Tuning an antibody Fv against an FAD-dependent oxidoreductase

The starting design is an antibody Fv that sits on a mostly helical patch of an FAD-dependent pyridine nucleotide-disulfide oxidoreductase from Actinomycetes. The target sequence may represent one domain of that protein.

Target: MAVPVQDLRQLLDSAEPGAALVHVEGRYVVAGSAELDTPELRGALSVVTREELLERAGGQPVAERDLEEIAAALAAAVDNRGG

Starting design: VH: EVQLVQSGAEVKKPGSSVKVSCKASGGSFKKYAISWVRQAPGQGLEWMGAIDLMFDVTNYAQKFQGRVTITADESTSTAYMELSSLRSEDTAVYYCARARGFSSALDYWGQGTLVTVSS VL: NFMLTQPHSVSESPGKTVTISCTRSSGSISKYYVQWYQQRPGSAPTTVIYEDDKRPSGVPDRFSGSIDSSSNSASLTISGLKTEDEADYYCQSSIYSLLISVFGGGTKLTVL

Here is the predicted structure of the unmutated complex.
Amino acid sequence: MAVPVQDLRQLLDSAEPGAALVHVEGRYVVAGSAELDTPELRGALSVVTREELLERAGGQPVAERDLEEIAAALAAAVDNRGG
Amino acid sequence: EVQLVQSGAEVKKPGSSVKVSCKASGGSFKKYAISWVRQAPGQGLEWMGAIDLMFDVTNYAQKFQGRVTITADESTSTAYMELSSLRSEDTAVYYCARARGFSSALDYWGQGTLVTVSS
Amino acid sequence: NFMLTQPHSVSESPGKTVTISCTRSSGSISKYYVQWYQQRPGSAPTTVIYEDDKRPSGVPDRFSGSIDSSSNSASLTISGLKTEDEADYYCQSSIYSLLISVFGGGTKLTVL
């Protein structure tokens, strides 16, 4: 249910092209665009991309206070979109 | 340069509805939340609600819940605020404003739309 | 959710320093960002402080913001007061995850 702050840190630190946080089978996964095309992640709910987060934040670093609020907002968004 | 341009002033009768538009230019529309804030004559600023297009979330101040609807049209970069069941105390200047980042600081404001509710 | 309380009015002489308080009713003031807006008659508000203590470009450094966790309040401090600083001032804070924002009631600053 809740988005772990650690997954957000992993997303923001990712070097993978097209890195995104996705929700699949009750878990969160950080994946690049190549991984998203695999059968293992087929049907995953896209939560947010690294680029989207950085655009909203105005770049890095993203404050810890912000990560907690982002995690809460994303958890609500996942509940609304995928249930 | 970011600009928010609002629709013109309106005069409404009690019991009716008003829909104010807010057209954004000079930036990505989907990256930001748009807040609606009103100010009655001689009164302070009152937050009404907001829409966040990045996360597809809308919320309203409790005072306006049930009477306000905030929407957006991405194809025209326009946000809307509709207030129903108007009363004379709804006479106010209505502002849209862009919320930045995760602080929700309102960094750009529309010029304001005067809505006058009179019998 | 929460309320932000400001004094209704403050006054001070040109050249002096004034502080306008903004007290949060519930939850920690330091957990969420505080903004300050200046509004002159007939105009839309403009930002003078964002994210607790940051100034937008063009805002003089005599405007400063601060947070006091012990009193659960924020403050806007204006030093070297000028007559052009006479305006209404509003604090604002938000809970981003809930998409909620709250303004203080506003403070009329008179410079005399």

Numbering is sequential along each chain. Binder residues carry the prefix VH or VL, and residues without one belong to the target. All structures here are computed, so every effect on binding is a prediction rather than a measurement.

The heavy chain gathers around the target's R56, which forms a salt bridge with VH D52 and packs against VH M54 and VH F102. Nearby, VH K31 pairs with E55 and VH F55 rests on L74. The light chain holds R65 and D66 through CDR-L1 and CDR-L2, while CDR-L3 lies along E69, A72 and A73 and reaches R56 through VH Y96. Each mutant is made from the parent, meaning the best design so far, and compared with it.

1. Problem: What does VL S97->L do in CDR-L3? Solution: The mutant ranks lower and is dropped. The serine hydrogen-bonds to E69 and packs against E69 and A72, whereas the leucine mutant cannot be placed reliably on the target. Leucine is larger and has no hydroxyl, so it probably suits this close, polar contact poorly.

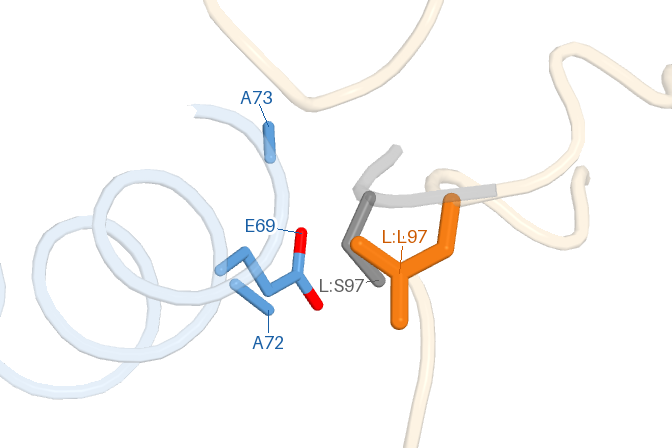
VL S97->L beside E69, A72 and A73, with the old side chain gray, the new one orange and target residues blue. The close-ups each come from a single predicted structure, whose polar contacts are dashed; the text goes by what most predictions agree on, which may be fewer bonds.

2. Problem: How does VH F55->E fare in CDR-H2? Solution: Computed binding goes down, and the phenylalanine stays. Its ring lies against L74, but with glutamate the model finds no dependable binding arrangement. A likely reason is that a charged group must shed water to approach a hydrophobic surface and gets little in return.

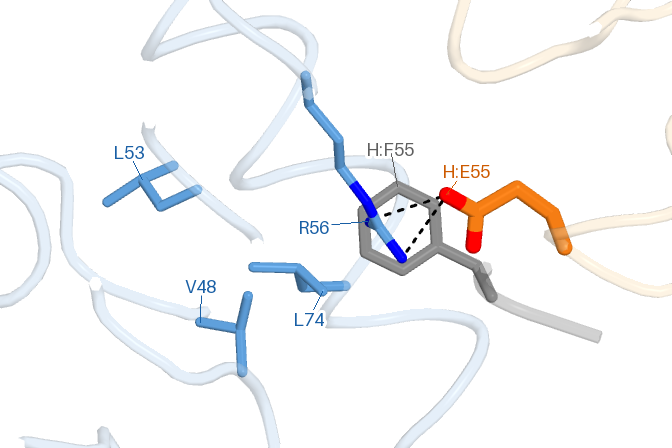
VH F55->E with target residues V48, L53, R56 and L74.

3. Problem: What follows from a negative charge in CDR-L1, through VL S30->D? Solution: The mutation is predicted to be tolerated, with no gain, and is not kept. Both residues make a backbone hydrogen bond to R65. The aspartate forms no salt bridge with that arginine, so its charge appears to go unused.

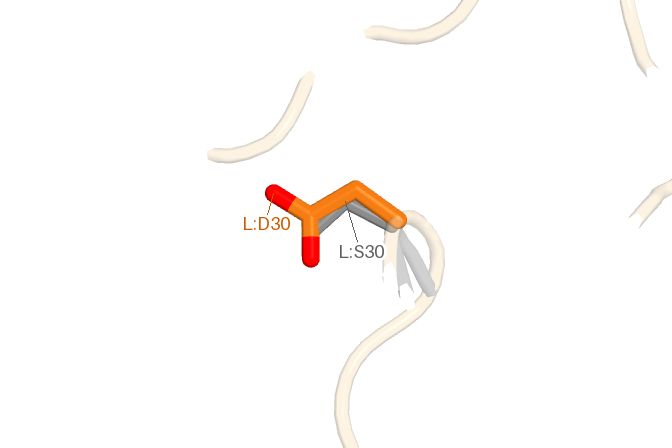
VL S30->D, with no target residue near enough to be drawn.

4. Problem: How does the modest change VL S97->T compare with the parent? Solution: It is predicted to bind worse, so serine remains. Threonine keeps a hydroxyl that could in principle bond to E69, yet the mutant has no trustworthy pose. Taken with the leucine result, this suggests that there is little room for extra bulk beside E69 and A72.

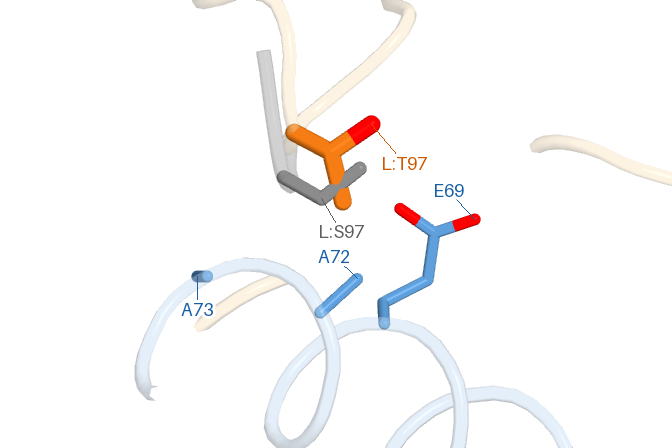
VL S97->T with target residues E69, A72 and A73.

5. Problem: What happens when VH M54->I exchanges one hydrophobic residue for another in CDR-H2? Solution: The mutant ranks lower and is set aside. Methionine packs against E52 and R56, while isoleucine retains only R56. The shorter, branched side chain seems unable to follow the helix surface as flexible methionine does.

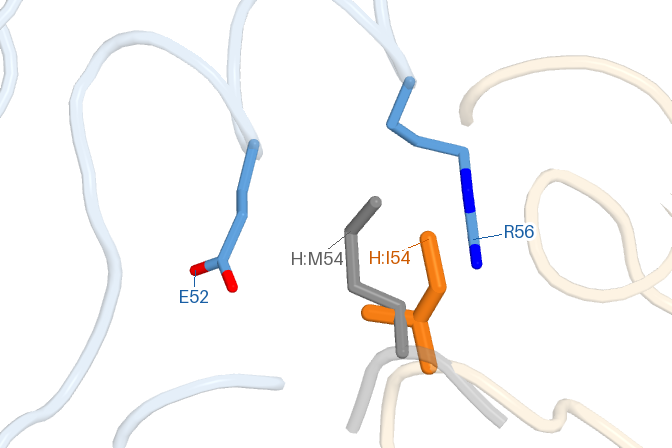
VH M54->I with target residues E52 and R56.

6. Problem: What is the effect of reversing a CDR-H2 charge with VH D52->K? Solution: It is predicted to be severely damaging, and the parent stands. The aspartate forms a salt bridge with R56, and the lysine mutant yields no convincing complex. The mutation presumably replaces attraction with repulsion in the middle of the interface.

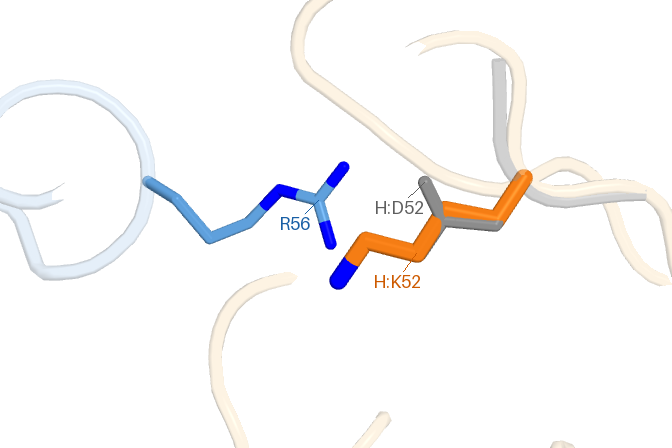
VH D52->K laid onto the parent's pose, with target residue R56.

7. Problem: Where does VL Y33->H, in CDR-L1, rank? Solution: It comes out about level with the parent, which is retained. Tyrosine packs against R65 and D66 and hydrogen-bonds to D66. Histidine hydrogen-bonds to both but packs only against R65. Elsewhere, VH Y32 and VH G101 gain contact with R56, and VH F102 exchanges D66 for L53. These gains and losses may simply balance.

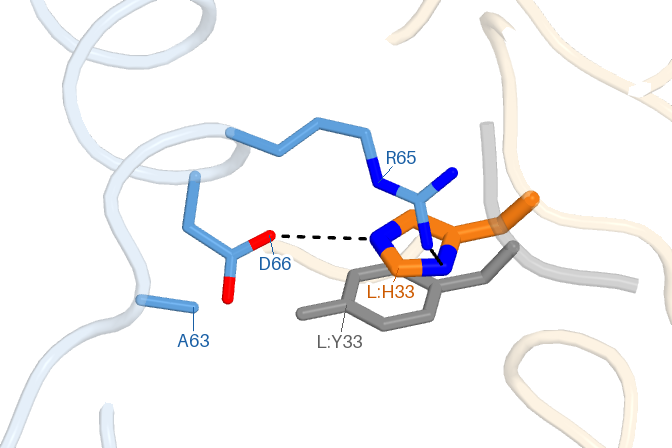
VL Y33->H with target residues A63, R65 and D66.

8. Problem: What comes of VL I95->R in CDR-L3? Solution: The mutant ranks higher and becomes the parent. Isoleucine only grazes E69, and arginine has no stable target contact in this model. Around it, VH V57 gains packing against A76 and A77, and VH G101 gains a backbone hydrogen bond to R56. VL Y96, however, loses its hydrogen bond to R56 and its hold on E69. A positive charge near the acidic E69 may help, but the contacts do not clearly explain the gain.

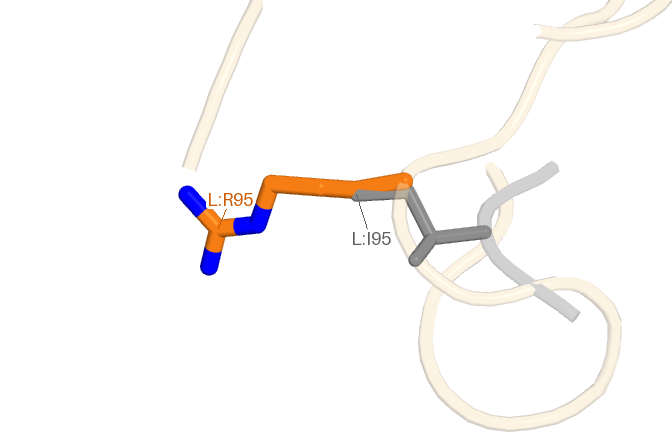
VL I95->R, with the old binder laid onto the new pose and no target residue near enough to be drawn.

9. Problem: What does adding a hydroxyl through VH F55->Y do? Solution: Computed binding drops sharply, and phenylalanine is kept. In the current parent its ring nestles among I70, A73 and L74, while the tyrosine mutant has no reliable placement. As with glutamate, the likely trouble is a polar group in a nonpolar site, and here crowding may add to it.

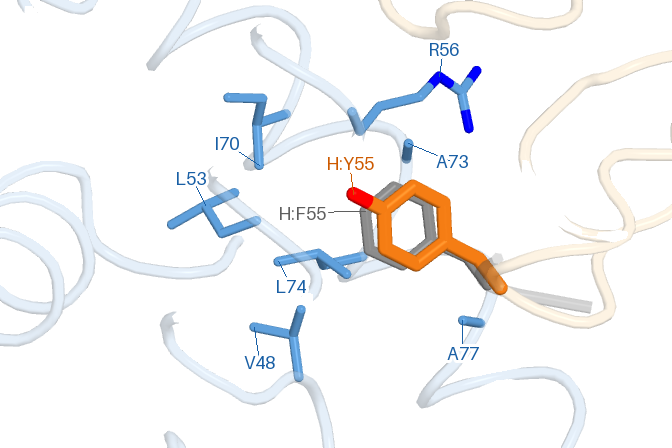
VH F55->Y among target residues including L53, I70, A73, L74 and A77.

10. Problem: How does the design respond to VH K31->L in CDR-H1? Solution: The mutation is predicted to be advantageous and is carried forward. In this parent, the lysine makes only a backbone hydrogen bond to R56, without its original salt bridge to E55. Leucine keeps that bond and packs against E52 and E55, plausibly along the nonpolar stems of those glutamates. VH S28 also gains a hydrogen bond to E55, VL R95 now pairs with E69, and VL Y96 recovers its bond to R56, although VH V57 leaves A76.

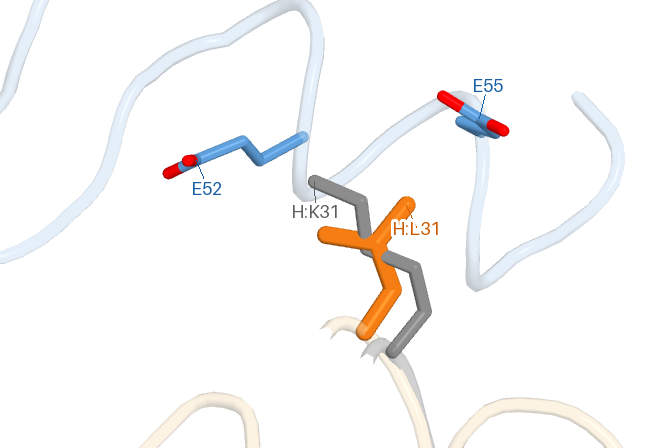
VH K31->L with target residues E52 and E55.

11. Problem: What about the neighboring position, with VH Y32->H? Solution: Computed binding is essentially unchanged, so tyrosine stays. Histidine packs against R56 as tyrosine does, which suggests that a smaller ring can supply the same flat surface.

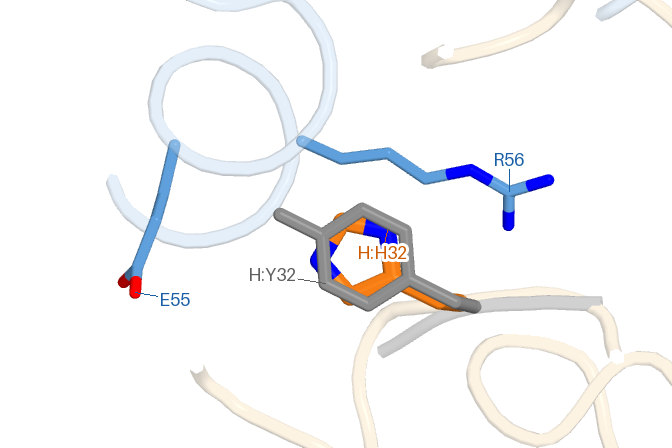
VH Y32->H with target residues E55 and R56.

12. Problem: What happens when VH Y32->F removes only the hydroxyl? Solution: This mutant ranks about the same and is not adopted. The ring still lies against R56, though VL Y33 loses its hydrogen bond to D66. Ring packing appears to matter more than the hydroxyl at VH position 32.

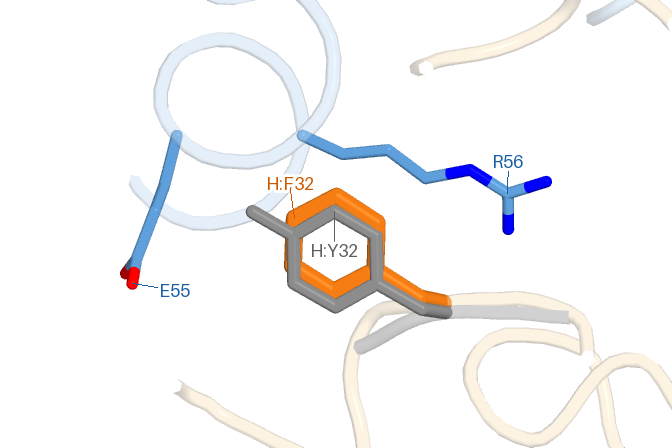
VH Y32->F with target residues E55 and R56.

13. Problem: How does a positive charge from VL S30->R play out? Solution: It is predicted to be tolerated without benefit, leaving the parent in place. By now the serine only brushes R65. Arginine restores the backbone hydrogen bond there, while VL S97 loses its packing against A72. A backbone bond needs no particular side chain, which may be why either charge is accepted.

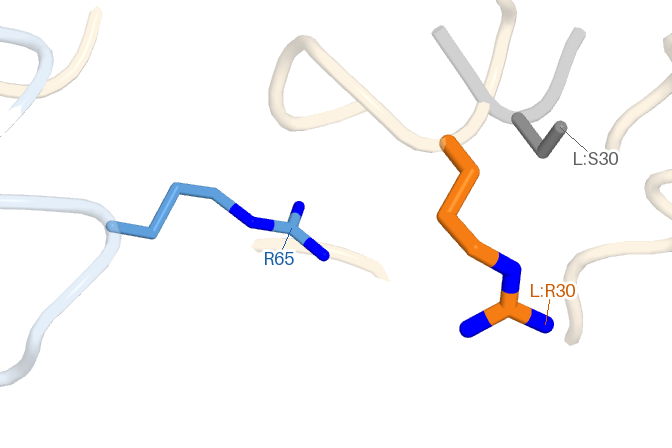
VL S30->R with target residue R65.

14. Problem: What does an aromatic ring bring in VH M54->F? Solution: The mutant is predicted to bind far worse and is discarded. Methionine touches E52, L53 and R56 in this parent, whereas phenylalanine lies against V48 and E52. Packing is also lost between VH Y32 and R56, VH V57 and A77, and VL S97 and A72. The rigid ring probably unsettles the wider interface, and with isoleucine it suggests that hydrophobicity alone is not enough here.

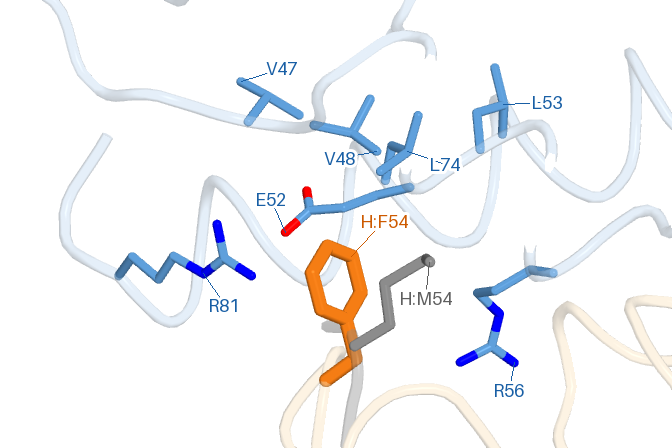
VH M54->F among target residues including V48, E52, L53 and R56.

15. Problem: How does the bulkier VL S30->Y compare? Solution: The ranking hardly moves, and serine is retained. Tyrosine, like serine, makes only glancing contact with R65. Given the aspartate and arginine results, this side chain probably lies outside the working interface.

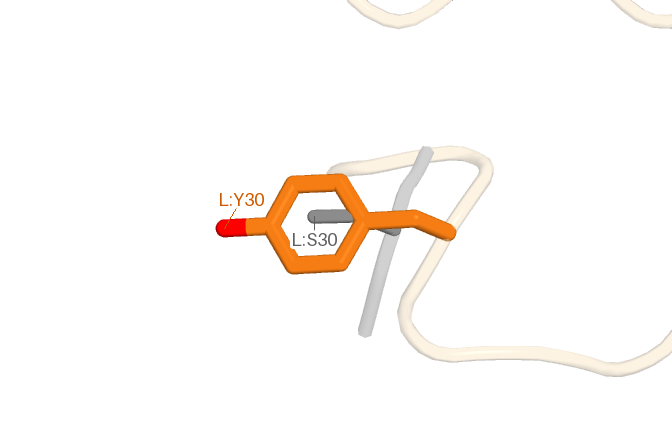
VL S30->Y, with no target residue near enough to be drawn.

16. Problem: What is the result of VH L31->R? Solution: Computed binding goes down, so leucine stays. Arginine still packs against E52 and E55 and adds a salt bridge to E55, and VL S30 regains its backbone bond to R65. However, the mutated residue loses its backbone hydrogen bond to R56, and VH S28 loses its bond to E55. The new salt bridge apparently does not repay those losses.

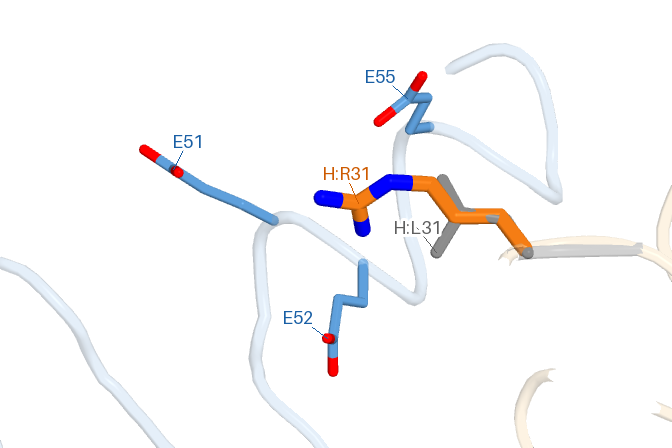
VH L31->R with target residues E51, E52 and E55.

17. Problem: What follows when VH D52->N keeps the shape but removes the charge? Solution: The mutant ranks far lower, and aspartate remains. Asparagine loses the salt bridge to R56 and finds no lasting contact. VL Y96 also lets go of R56 and VL R95 no longer pairs with E69, although VL L98 gains packing against E69 and A73. Together with the lysine mutant, this points to a need for negative charge here.

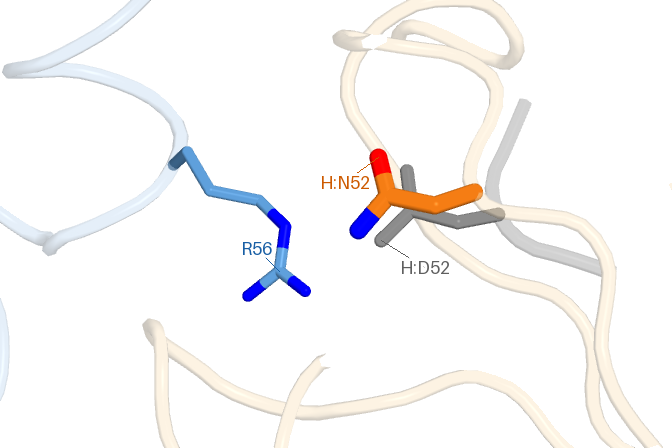
VH D52->N with target residue R56.

18. Problem: What does VH A33->D do in CDR-H1? Solution: Computed binding goes up, and the mutant becomes the parent. Alanine scarcely reaches R56, whereas aspartate forms a salt bridge with it alongside VH D52. An arginine's guanidinium group can engage carboxylates on different edges, which probably explains why another acid fits. VL S30 and VL Y32 also gain backbone hydrogen bonds to R65 and VL Y96 packs against I70, while VL S97 loses A72.

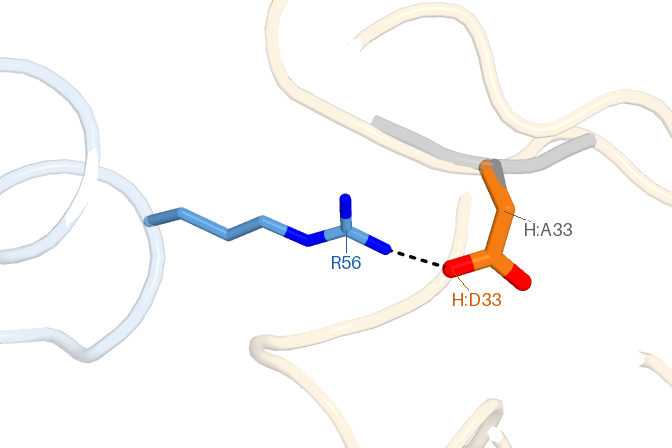
VH A33->D with target residue R56.

The best design overall combines VL I95->R, VH K31->L and VH A33->D. It ranks far higher than the start, and its interface is predicted with confidence.

Final design: VH: EVQLVQSGAEVKKPGSSVKVSCKASGGSFKLYDISWVRQAPGQGLEWMGAIDLMFDVTNYAQKFQGRVTITADESTSTAYMELSSLRSEDTAVYYCARARGFSSALDYWGQGTLVTVSS VL: NFMLTQPHSVSESPGKTVTISCTRSSGSISKYYVQWYQQRPGSAPTTVIYEDDKRPSGVPDRFSGSIDSSSNSASLTISGLKTEDEADYYCQSSRYSLLISVFGGGTKLTVL

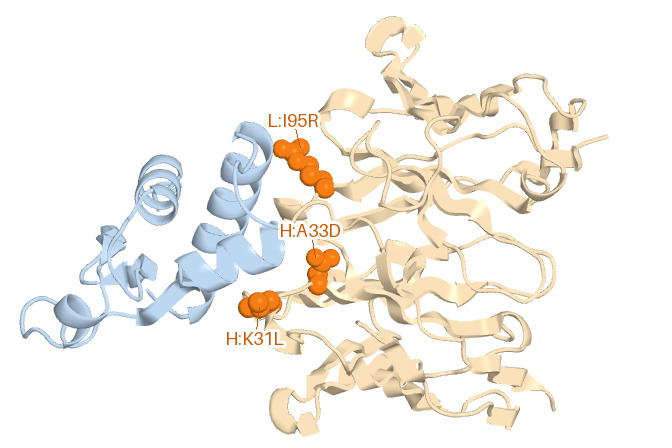
The whole final complex, with the target pale blue, the binder pale orange and side chains that differ from the start shown as orange spheres.

The predictions favor a binder built around the target's R56, with aspartates at VH 33 and VH 52 and with VH Y32, VH F102 and VL Y96 packed around it. Beside this charged center, they favor nonpolar side chains of particular shapes: leucine at VH 31 against E52 and E55, flexible methionine at VH 54, and phenylalanine at VH 55 against A73, L74 and A77. In the light chain, they favor arginine at VL 95 and a small serine at VL 97 facing E69, while VL Y33 and VL D52 hold the region of R65 and D66.

There is latitude at VL 30, among the rings tried at VH 32, and for histidine at VL 33. The changes to avoid, by these predictions, are losing the negative charge at VH 52, adding polarity at VH 55, placing a branched or aromatic residue at VH 54, enlarging VL 97, and returning a positive charge to VH 31.